Substitutions in a minibinder against a bacterial SAM-dependent methyltransferase

Target sequence (the methyltransferase, possibly a single domain of it): MNKSNCLICNKELVYFNESKKMKCYYCDKEFYSTTSCENGHYVCDICHSNDANKIIKTYLINSKEKNPFIMARSLEYHPSIKMHGPEHHFLVPAVLTTAYLNTIGEEYKKGEYLDEIEKRAKNVLGGFCGFYGACGSGIGNGIFMSVILNATPLCNEEWSLSNLITSKTLKIISDYGGPRCCKRVSNIAMETAIDFIDEYFQVKLEKEENFKCEFKEYNKECIKNRCKYFK

Starting sequence of the 78-residue binder: GGKKERKRRIRQMLVRKMLKDMIMRLEKGLRKGLDMRESGRVFERVLRAIIKRNVKDFDEEIYRLIRKLERLIRRALQ

Predicted structure:
Amino acid sequence: MNKSNCLICNKELVYFNESKKMKCYYCDKEFYSTTSCENGHYVCDICHSNDANKIIKTYLINSKEKNPFIMARSLEYHPSIKMHGPEHHFLVPAVLTTAYLNTIGEEYKKGEYLDEIEKRAKNVLGGFCGFYGACGSGIGNGIFMSVILNATPLCNEEWSLSNLITSKTLKIISDYGGPRCCKRVSNIAMETAIDFIDEYFQVKLEKEENFKCEFKEYNKECIKNRCKYFK
Amino acid sequence: GGKKERKRRIRQMLVRKMLKDMIMRLEKGLRKGLDMRESGRVFERVLRAIIKRNVKDFDEEIYRLIRKLERLIRRALQ
């Protein structure tokens, strides 16, 4: 195997005679490179080798994007974000928090909030969906709400809203049935959170109206037409 | 009904949290003698967005917080 295809678009790499200044897709820093994909994508060595949590934070800190589906998809192209895995428990609340803060103009909170989300998401272990009946994307929506409201076990409304978004998300996830799909439940969680934020805060996050899953061919357990995102 | 009243109180709660946080950040930075001009510009934009989105929900406490925040922003921008 002499060459790798682009992480972002899967096109072949193009090589230049001389170095060009390229901007990394994830960290937005500039590097000199003799290669990119034919669509001009470049990923620096550090971002290419980052683990899931590092790449999620690196990308989101630098993003001005307001659509959580776009940010989630960009991160899901990275090899550290598997088809299924507990890293999605951080991914979901992280992209929602970033979209929320970018929308309301509070980007200066992103570092603090993403660090806290990471700490909480690490406690939501792999297998929670099946072994405990609490899918990590549902808990992830609760983490999102709790962090932006600074909820504690002693709070009243903040506590109530955090539990309510988790409940609504888990209900919808349950309606689709199993087996689990981390991409399906992430999309359900993002869509549910967008509706929730509009209903309770009168804040409109961007969403993708006709979102189609780009990862269905990697999922051995895909439920196909039972999933609204399959087509 | 009751649900519309609760949602209005939730929006008021959110606005108060946002205003108090910006006030705290400006007071802390100004007390330490930090250059708060960029924060002042950012918080002014955030405040204008809050007003545009939520003015129908404002109560007396929220107007008081806004006046305090506006004074701090003016200090930060000088």

The site was largely helical. It combined hydrophobic target residues (Tyr100, Ile104, Tyr108, Leu149, Leu161, Tyr200, Phe201, Val203) with several glutamates (Glu106, Glu112, Glu157, Glu158, Glu199) and Lys109. The first helix of the starting binder supplied most of the contacts, from Arg6 to Arg25, and the second added Val42, Phe43, Val46 and Arg53. All structures were computed, and every statement about binding rests on a predicted score for the interface, not on a measurement. Each round made substitutions in the best design so far and was compared with it.

Round 1. I10V, M18A and D21Q, all in the first helix, together ranked far worse. The shorter Val10 no longer reached target Tyr200, and Ala18 only grazed target Glu106, against which methionine had packed. Gln21 hydrogen-bonded to target Lys109 and Tyr113 but lacked the aspartate's salt bridge to Lys109. Lost packing and lost charge pairing could both have contributed. The starting design was retained.

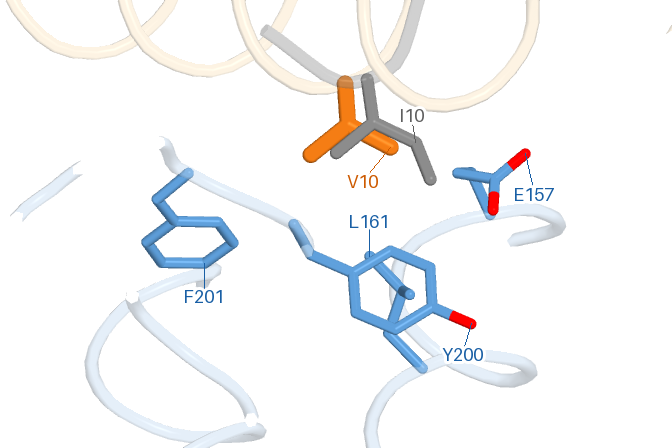
I10V with target Glu157, Leu161, Tyr200 and Phe201; in the close-ups the old side chain is gray, the new one orange and target residues blue. Each close-up shows one of several predicted models, with close polar atoms joined by dashes; some don't hold up in repeat predictions, and the text doesn't count them.

Round 2. V46I, in the second helix, left the ranking about the same. Isoleucine rested on target Gly105 just as valine had, so its additional carbon apparently found nothing useful to touch. Valine was kept.

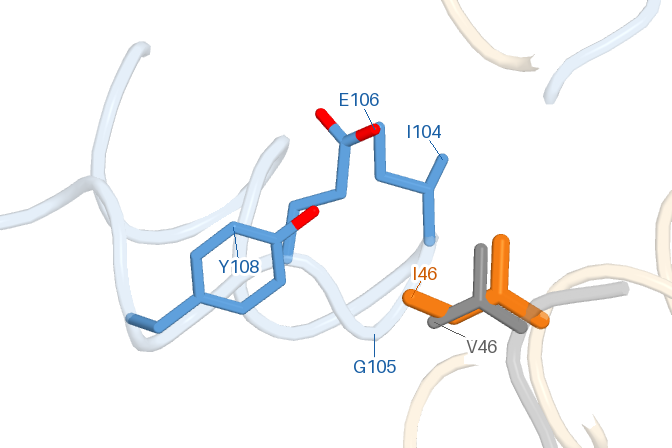
V46I with target Ile104, Gly105, Glu106 and Tyr108.

Round 3. With L14K, the binder was predicted to bind far worse. Leu14, in the first helix, had packed against target Phe201, whereas the lysine variant could not be placed on the target with confidence. A charged amine was probably costly to accommodate beside this aromatic surface. The substitution was discarded.

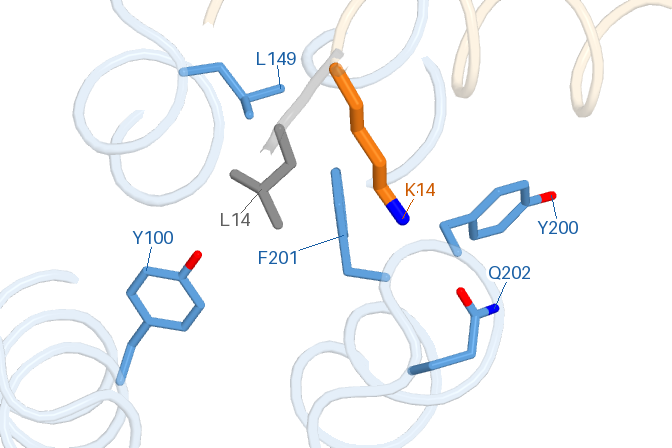
L14K with target Tyr100, Leu149, Tyr200, Phe201 and Gln202.

Round 4. N54Y improved the modelled interface. Asn54, in the second helix, had made no consistent contact with the target, but the longer tyrosine hydrogen-bonded to the backbone of target Phe201. It appeared to give this helix a further anchor beside the patch held by the first. This variant became the best design so far.

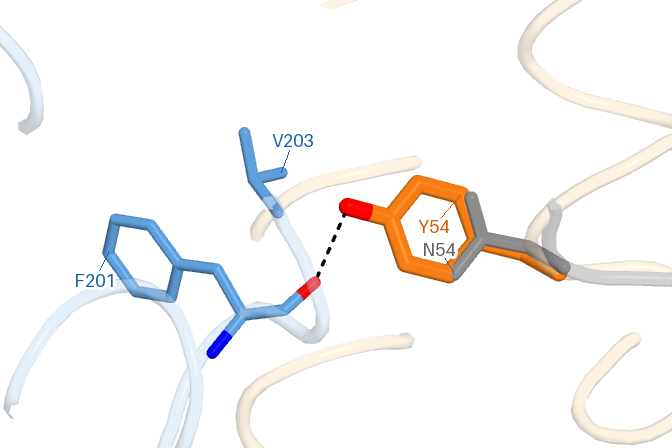
N54Y with target Phe201 and Val203.

Round 5. D21H was far inferior by the score. Histidine packed against target Tyr108 and Lys109 but gave up the salt bridge that Asp21 had made with Lys109. One helical turn away, binder Arg25 also lost its salt bridge to target Glu112. New packing, including that of binder Val46 on target Glu106, seemed a poor exchange for these ion pairs, and Asp21 stayed.

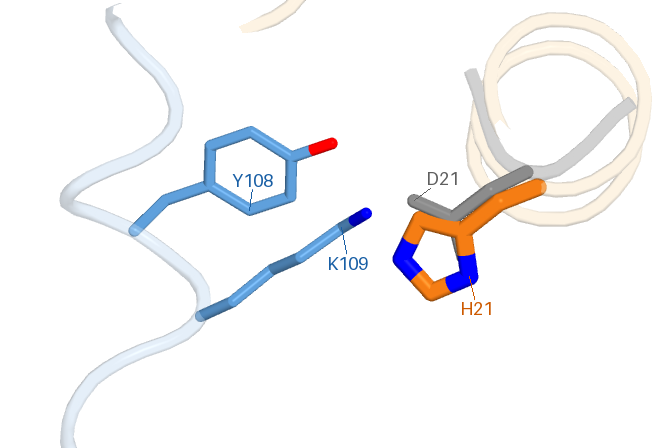
D21H with target Tyr108 and Lys109.

Round 6. The combination of R11N, M22L and V46I ranked far worse. No reliable binding arrangement emerged. In the first helix, Arg11 had lain against target Phe201 and Gln202, while Met22 had only brushed target Tyr108; Val46 had been similarly peripheral. Since V46I had been neutral in the starting design, shortening Arg11 was a plausible cause, although it was not isolated. None of the substitutions was kept.

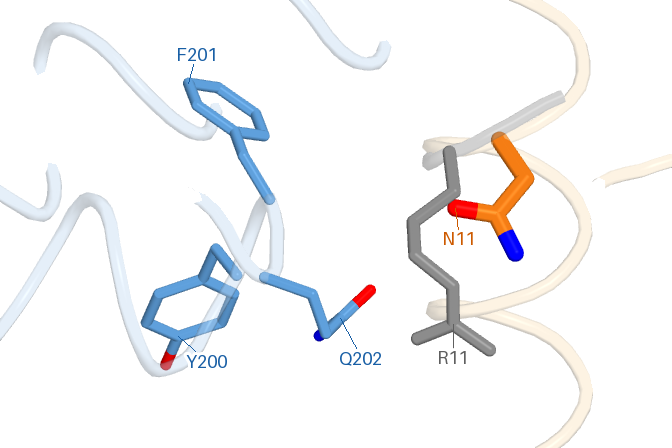
R11N with target Tyr200, Phe201 and Gln202.

Round 7. When M13K, L14G and F43Y were introduced, the modelled interface deteriorated sharply. The binder's position became uncertain. Met13 had packed on target Leu149, Glu157 and Glu158, Leu14 on Phe201, and Phe43, from the second helix, on Tyr108. Glycine removes a side chain altogether and tends to destabilize helices, making L14G a reasonable suspect, but the others could not be excluded. The set was dropped.

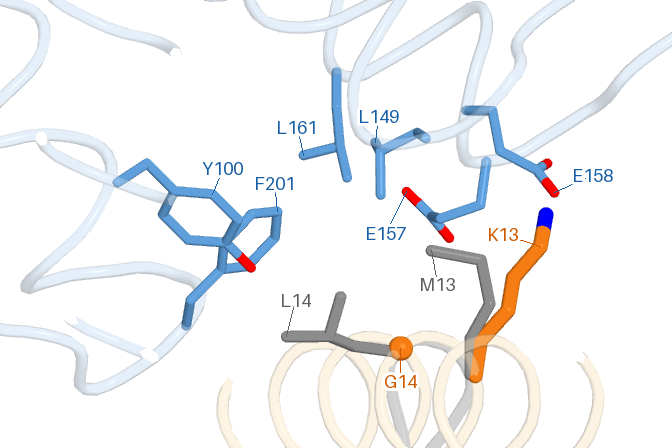
M13K and L14G, with the variant laid onto the earlier design's pose, beside target Tyr100, Leu149, Glu157, Glu158, Leu161 and Phe201.

Round 8. L14Y ranked worse. Tyrosine preserved leucine's contact with target Phe201 and both packed against and hydrogen-bonded to target Tyr100. However, the adjacent binder Met13 lost its packing on target Leu149 and Glu157. The larger ring may have shifted the helix, although the contacts alone did not clearly explain the decline. Leu14 remained in the best design so far.

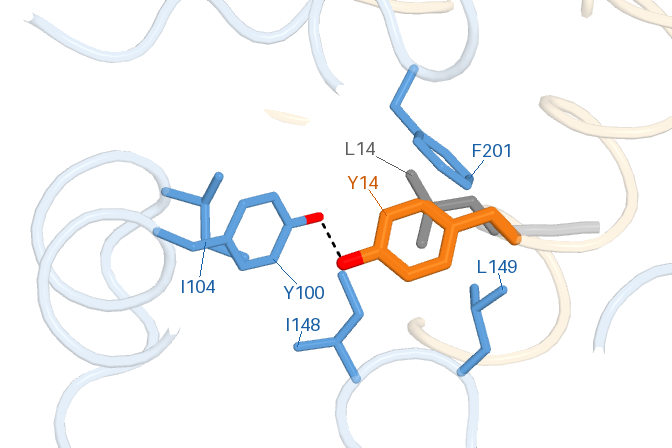
L14Y with target Tyr100, Ile104, Ile148, Leu149 and Phe201.

Round 9. R25L was predicted to bind worse. Leucine still packed on target Tyr108 but could not reproduce arginine's salt bridge with target Glu112. Farther along the first helix, binder Lys17 exchanged its salt bridge to target Glu158 and its hydrogen bond to the Leu149 backbone for hydrogen bonds to Tyr113 and the Ile148 backbone. This brought it near the like-charged target Lys109. Poorer charge pairing at both positions was the likely cost, and Arg25 was retained.

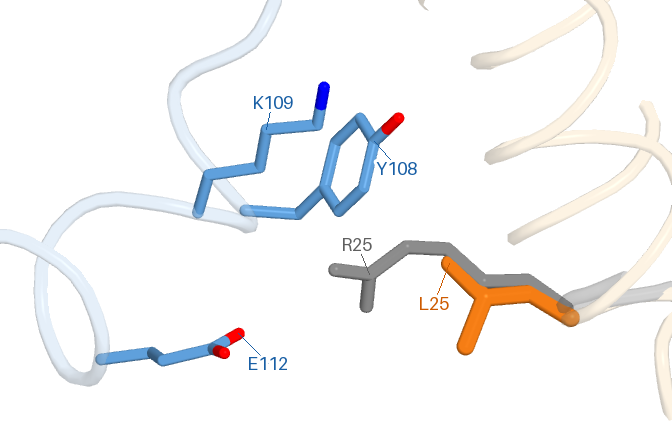
R25L with target Tyr108, Lys109 and Glu112.

Round 10. Together, M13W, R25K and F43H were far inferior by the score. The prediction did not settle on a trustworthy complex. Tryptophan may have been too bulky for the place of Met13 among target Leu149, Glu157 and Glu158. Lys25 kept the positive charge with a shorter reach toward target Glu112, and His43 offered target Tyr108 a more polar ring. Their separate effects were unknown, and none was adopted.

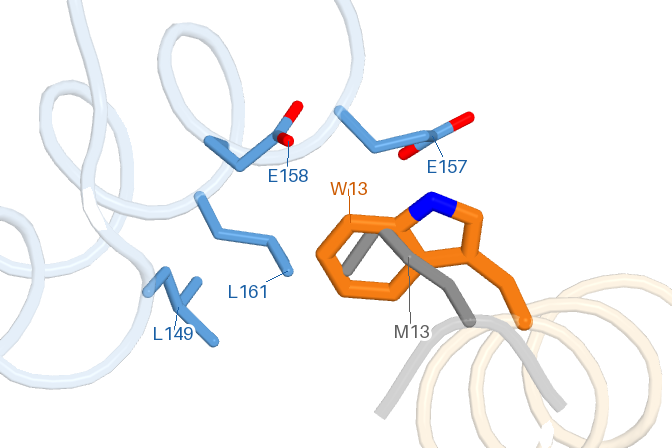
M13W with target Leu149, Glu157, Glu158 and Leu161.

Round 11. R11E alone ranked far worse. Arg11 had packed along target Phe201 and Gln202, and with glutamate there the binder had no dependable placement. Arginine had formed no salt bridge, so its long side chain may itself have mattered, and a negative charge may also have been unwelcome near this acidic site. Arg11 was kept.

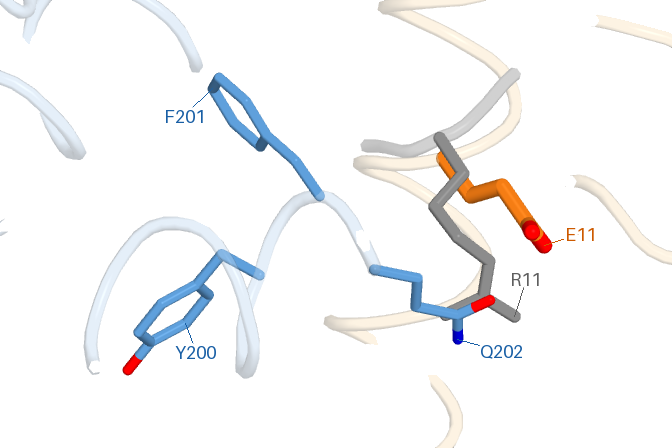
R11E with target Tyr200, Phe201 and Gln202.

Round 12. K7L, M18L and D21T caused a large deterioration of the modelled interface. Leu7, in the first helix, packed on target Tyr200 but lost lysine's packing and salt bridge with Glu199. Leu18 made only marginal contact, as Met18 did in the best design so far, and Thr21 gave up the salt bridge to target Lys109. Binder Lys3 paired with Glu199 instead, and binder Arg11 gained hydrogen bonds to the target backbone, but these apparently did not compensate. Round 5 made the loss of Asp21 a likely contributor. The variant was set aside.

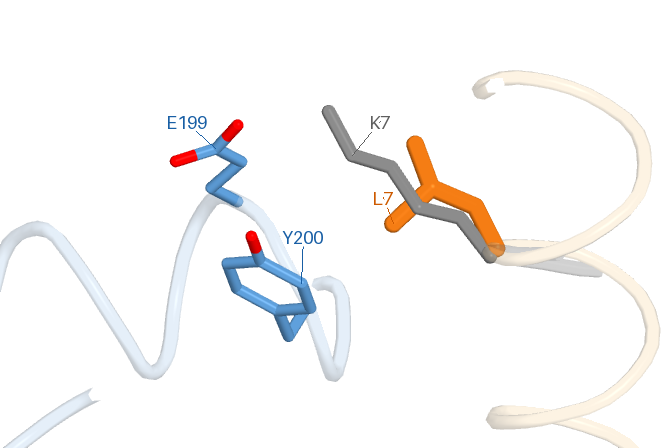
K7L with target Glu199 and Tyr200.

Round 13. A variant carrying R11N, M18V and F43Y was predicted to bind far worse. Asn11 hydrogen-bonded to target Gln202 but lacked arginine's packing on Phe201 and Gln202. Val18 packed on target Glu106, and Tyr43 maintained the contact with target Tyr108. Binder Lys7, one turn from position 11, lost its hold on target Glu199 and Tyr200, including the salt bridge. This suggested that the beginning of the first helix had loosened, though no single substitution could be blamed. None was carried forward.

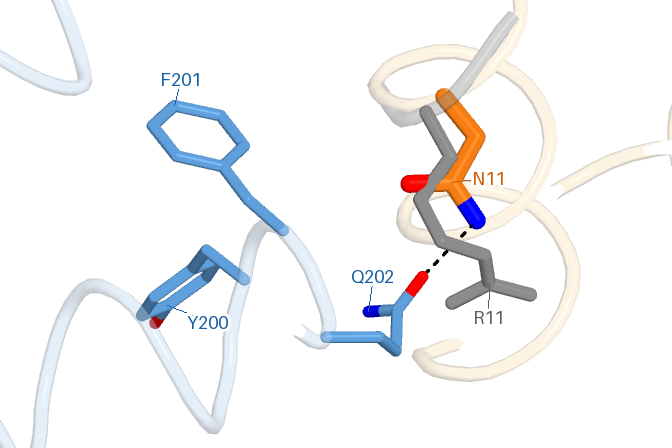
R11N with target Tyr200, Phe201 and Gln202.

Round 14. After R6P, K17E and R53L, the design ranked far worse. Its position on the target could not be confidently modelled. Arg6 had formed a salt bridge with target Glu157 and a hydrogen bond to Ser160, and proline could supply neither while also risking a break in the helix. Glu17 reversed the charge that had paired with target Glu158. Leu53 could not make arginine's hydrogen bond to the target Gln202 backbone. Any of these might have been responsible, and the set was rejected.

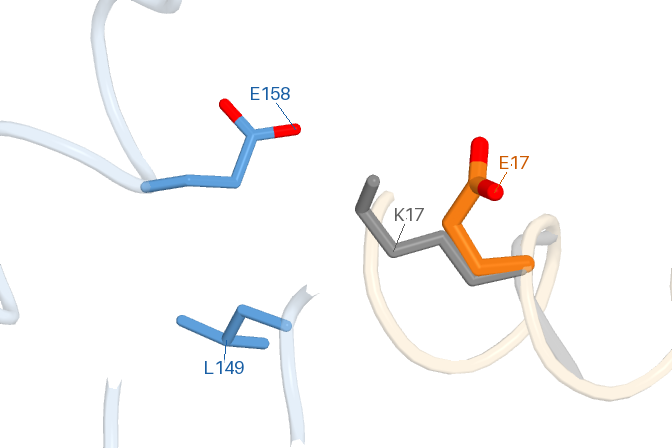
K17E, with the variant laid onto the earlier design's pose, beside target Leu149 and Glu158.

Round 15. A49Q made no appreciable difference to the score. Ala49, in the second helix, had no stable contact, and glutamine merely skimmed target Thr103, Ile104 and Gly105. The position seemed too peripheral for the longer side chain to matter, and alanine was retained.

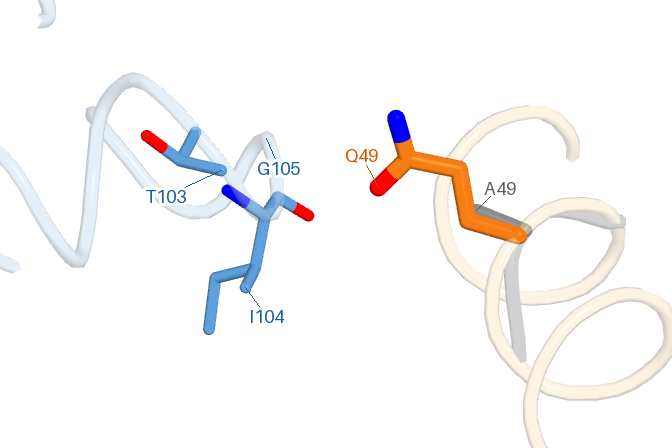
A49Q with target Thr103, Ile104 and Gly105.

Round 16. L14Y, R16K and M18R together were superior by the score. Tyr14 hydrogen-bonded to target Tyr100 and packed on Tyr100, Phe201 and Val203. Arg18 turned methionine's marginal contact into packing on target Ile104 and a salt bridge with Glu106, while position 16 had no consistent contact before or after. Binder Lys17 gained packing on target Leu149, although binder Met13 again lost Leu149 and Glu157, and binder Arg53 lost Val203. Because L14Y alone had ranked worse in the same background, the gain depended on one or both of its companions. The contacts pointed to Arg18, but it was never tested alone. All three were carried forward.

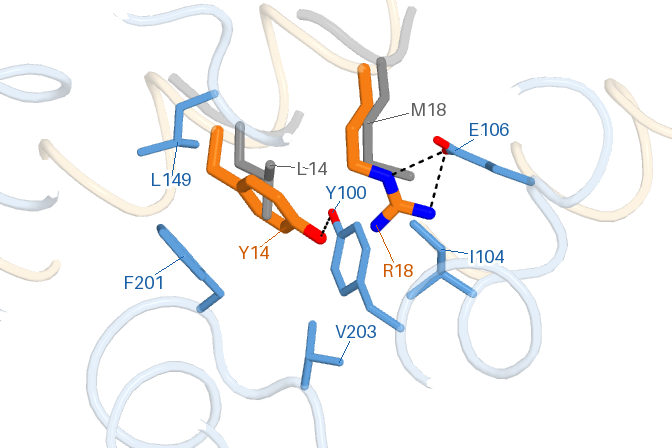
L14Y and M18R with target Tyr100, Ile104, Glu106, Leu149, Phe201 and Val203.

The design from round 16 was the best overall. It carried L14Y, R16K, M18R and N54Y, had a confidently predicted interface, and ranked far better than the starting design.

Final binder sequence: GGKKERKRRIRQMYVKKRLKDMIMRLEKGLRKGLDMRESGRVFERVLRAIIKRYVKDFDEEIYRLIRKLERLIRRALQ

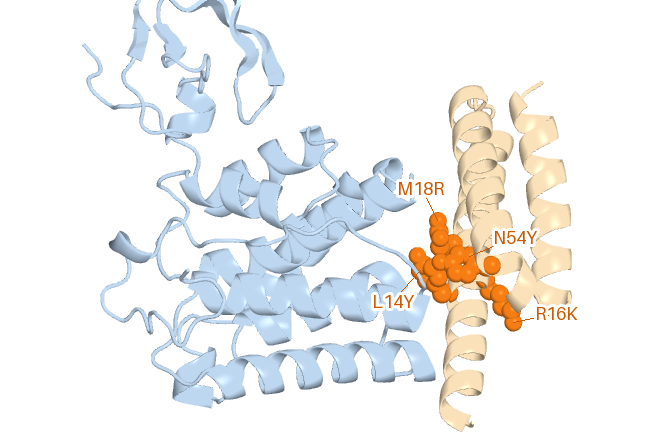
The whole final complex, with the target pale blue, the binder pale orange and side chains that differ from the start as orange spheres.

For this target, the predictions favored a helix with a hydrophobic center flanked by matched charges. Binder Ile10 and position 14 covered the patch around target Phe201. Position 14 suited leucine, or tyrosine when accompanied by Lys16 and Arg18, but not lysine. Single substitutions supported an acidic Asp21 opposite target Lys109, a basic Arg25 opposite Glu112, and the long Arg11 beside Gln202. Binder Arg6, Lys7, Lys17 and Arg18 paired with target Glu157, Glu199, Glu158 and Glu106, respectively, although they were changed only in combinations. On the second helix, the predictions favored Tyr54 reaching the target Phe201 backbone; binder Val42 and Phe43 lay on target Tyr108, and modest enlargement at positions 46 and 49 brought no benefit. They disfavored trading salt bridges for packing alone, placing an acid at position 11, and combinations that put glycine or proline into the first helix.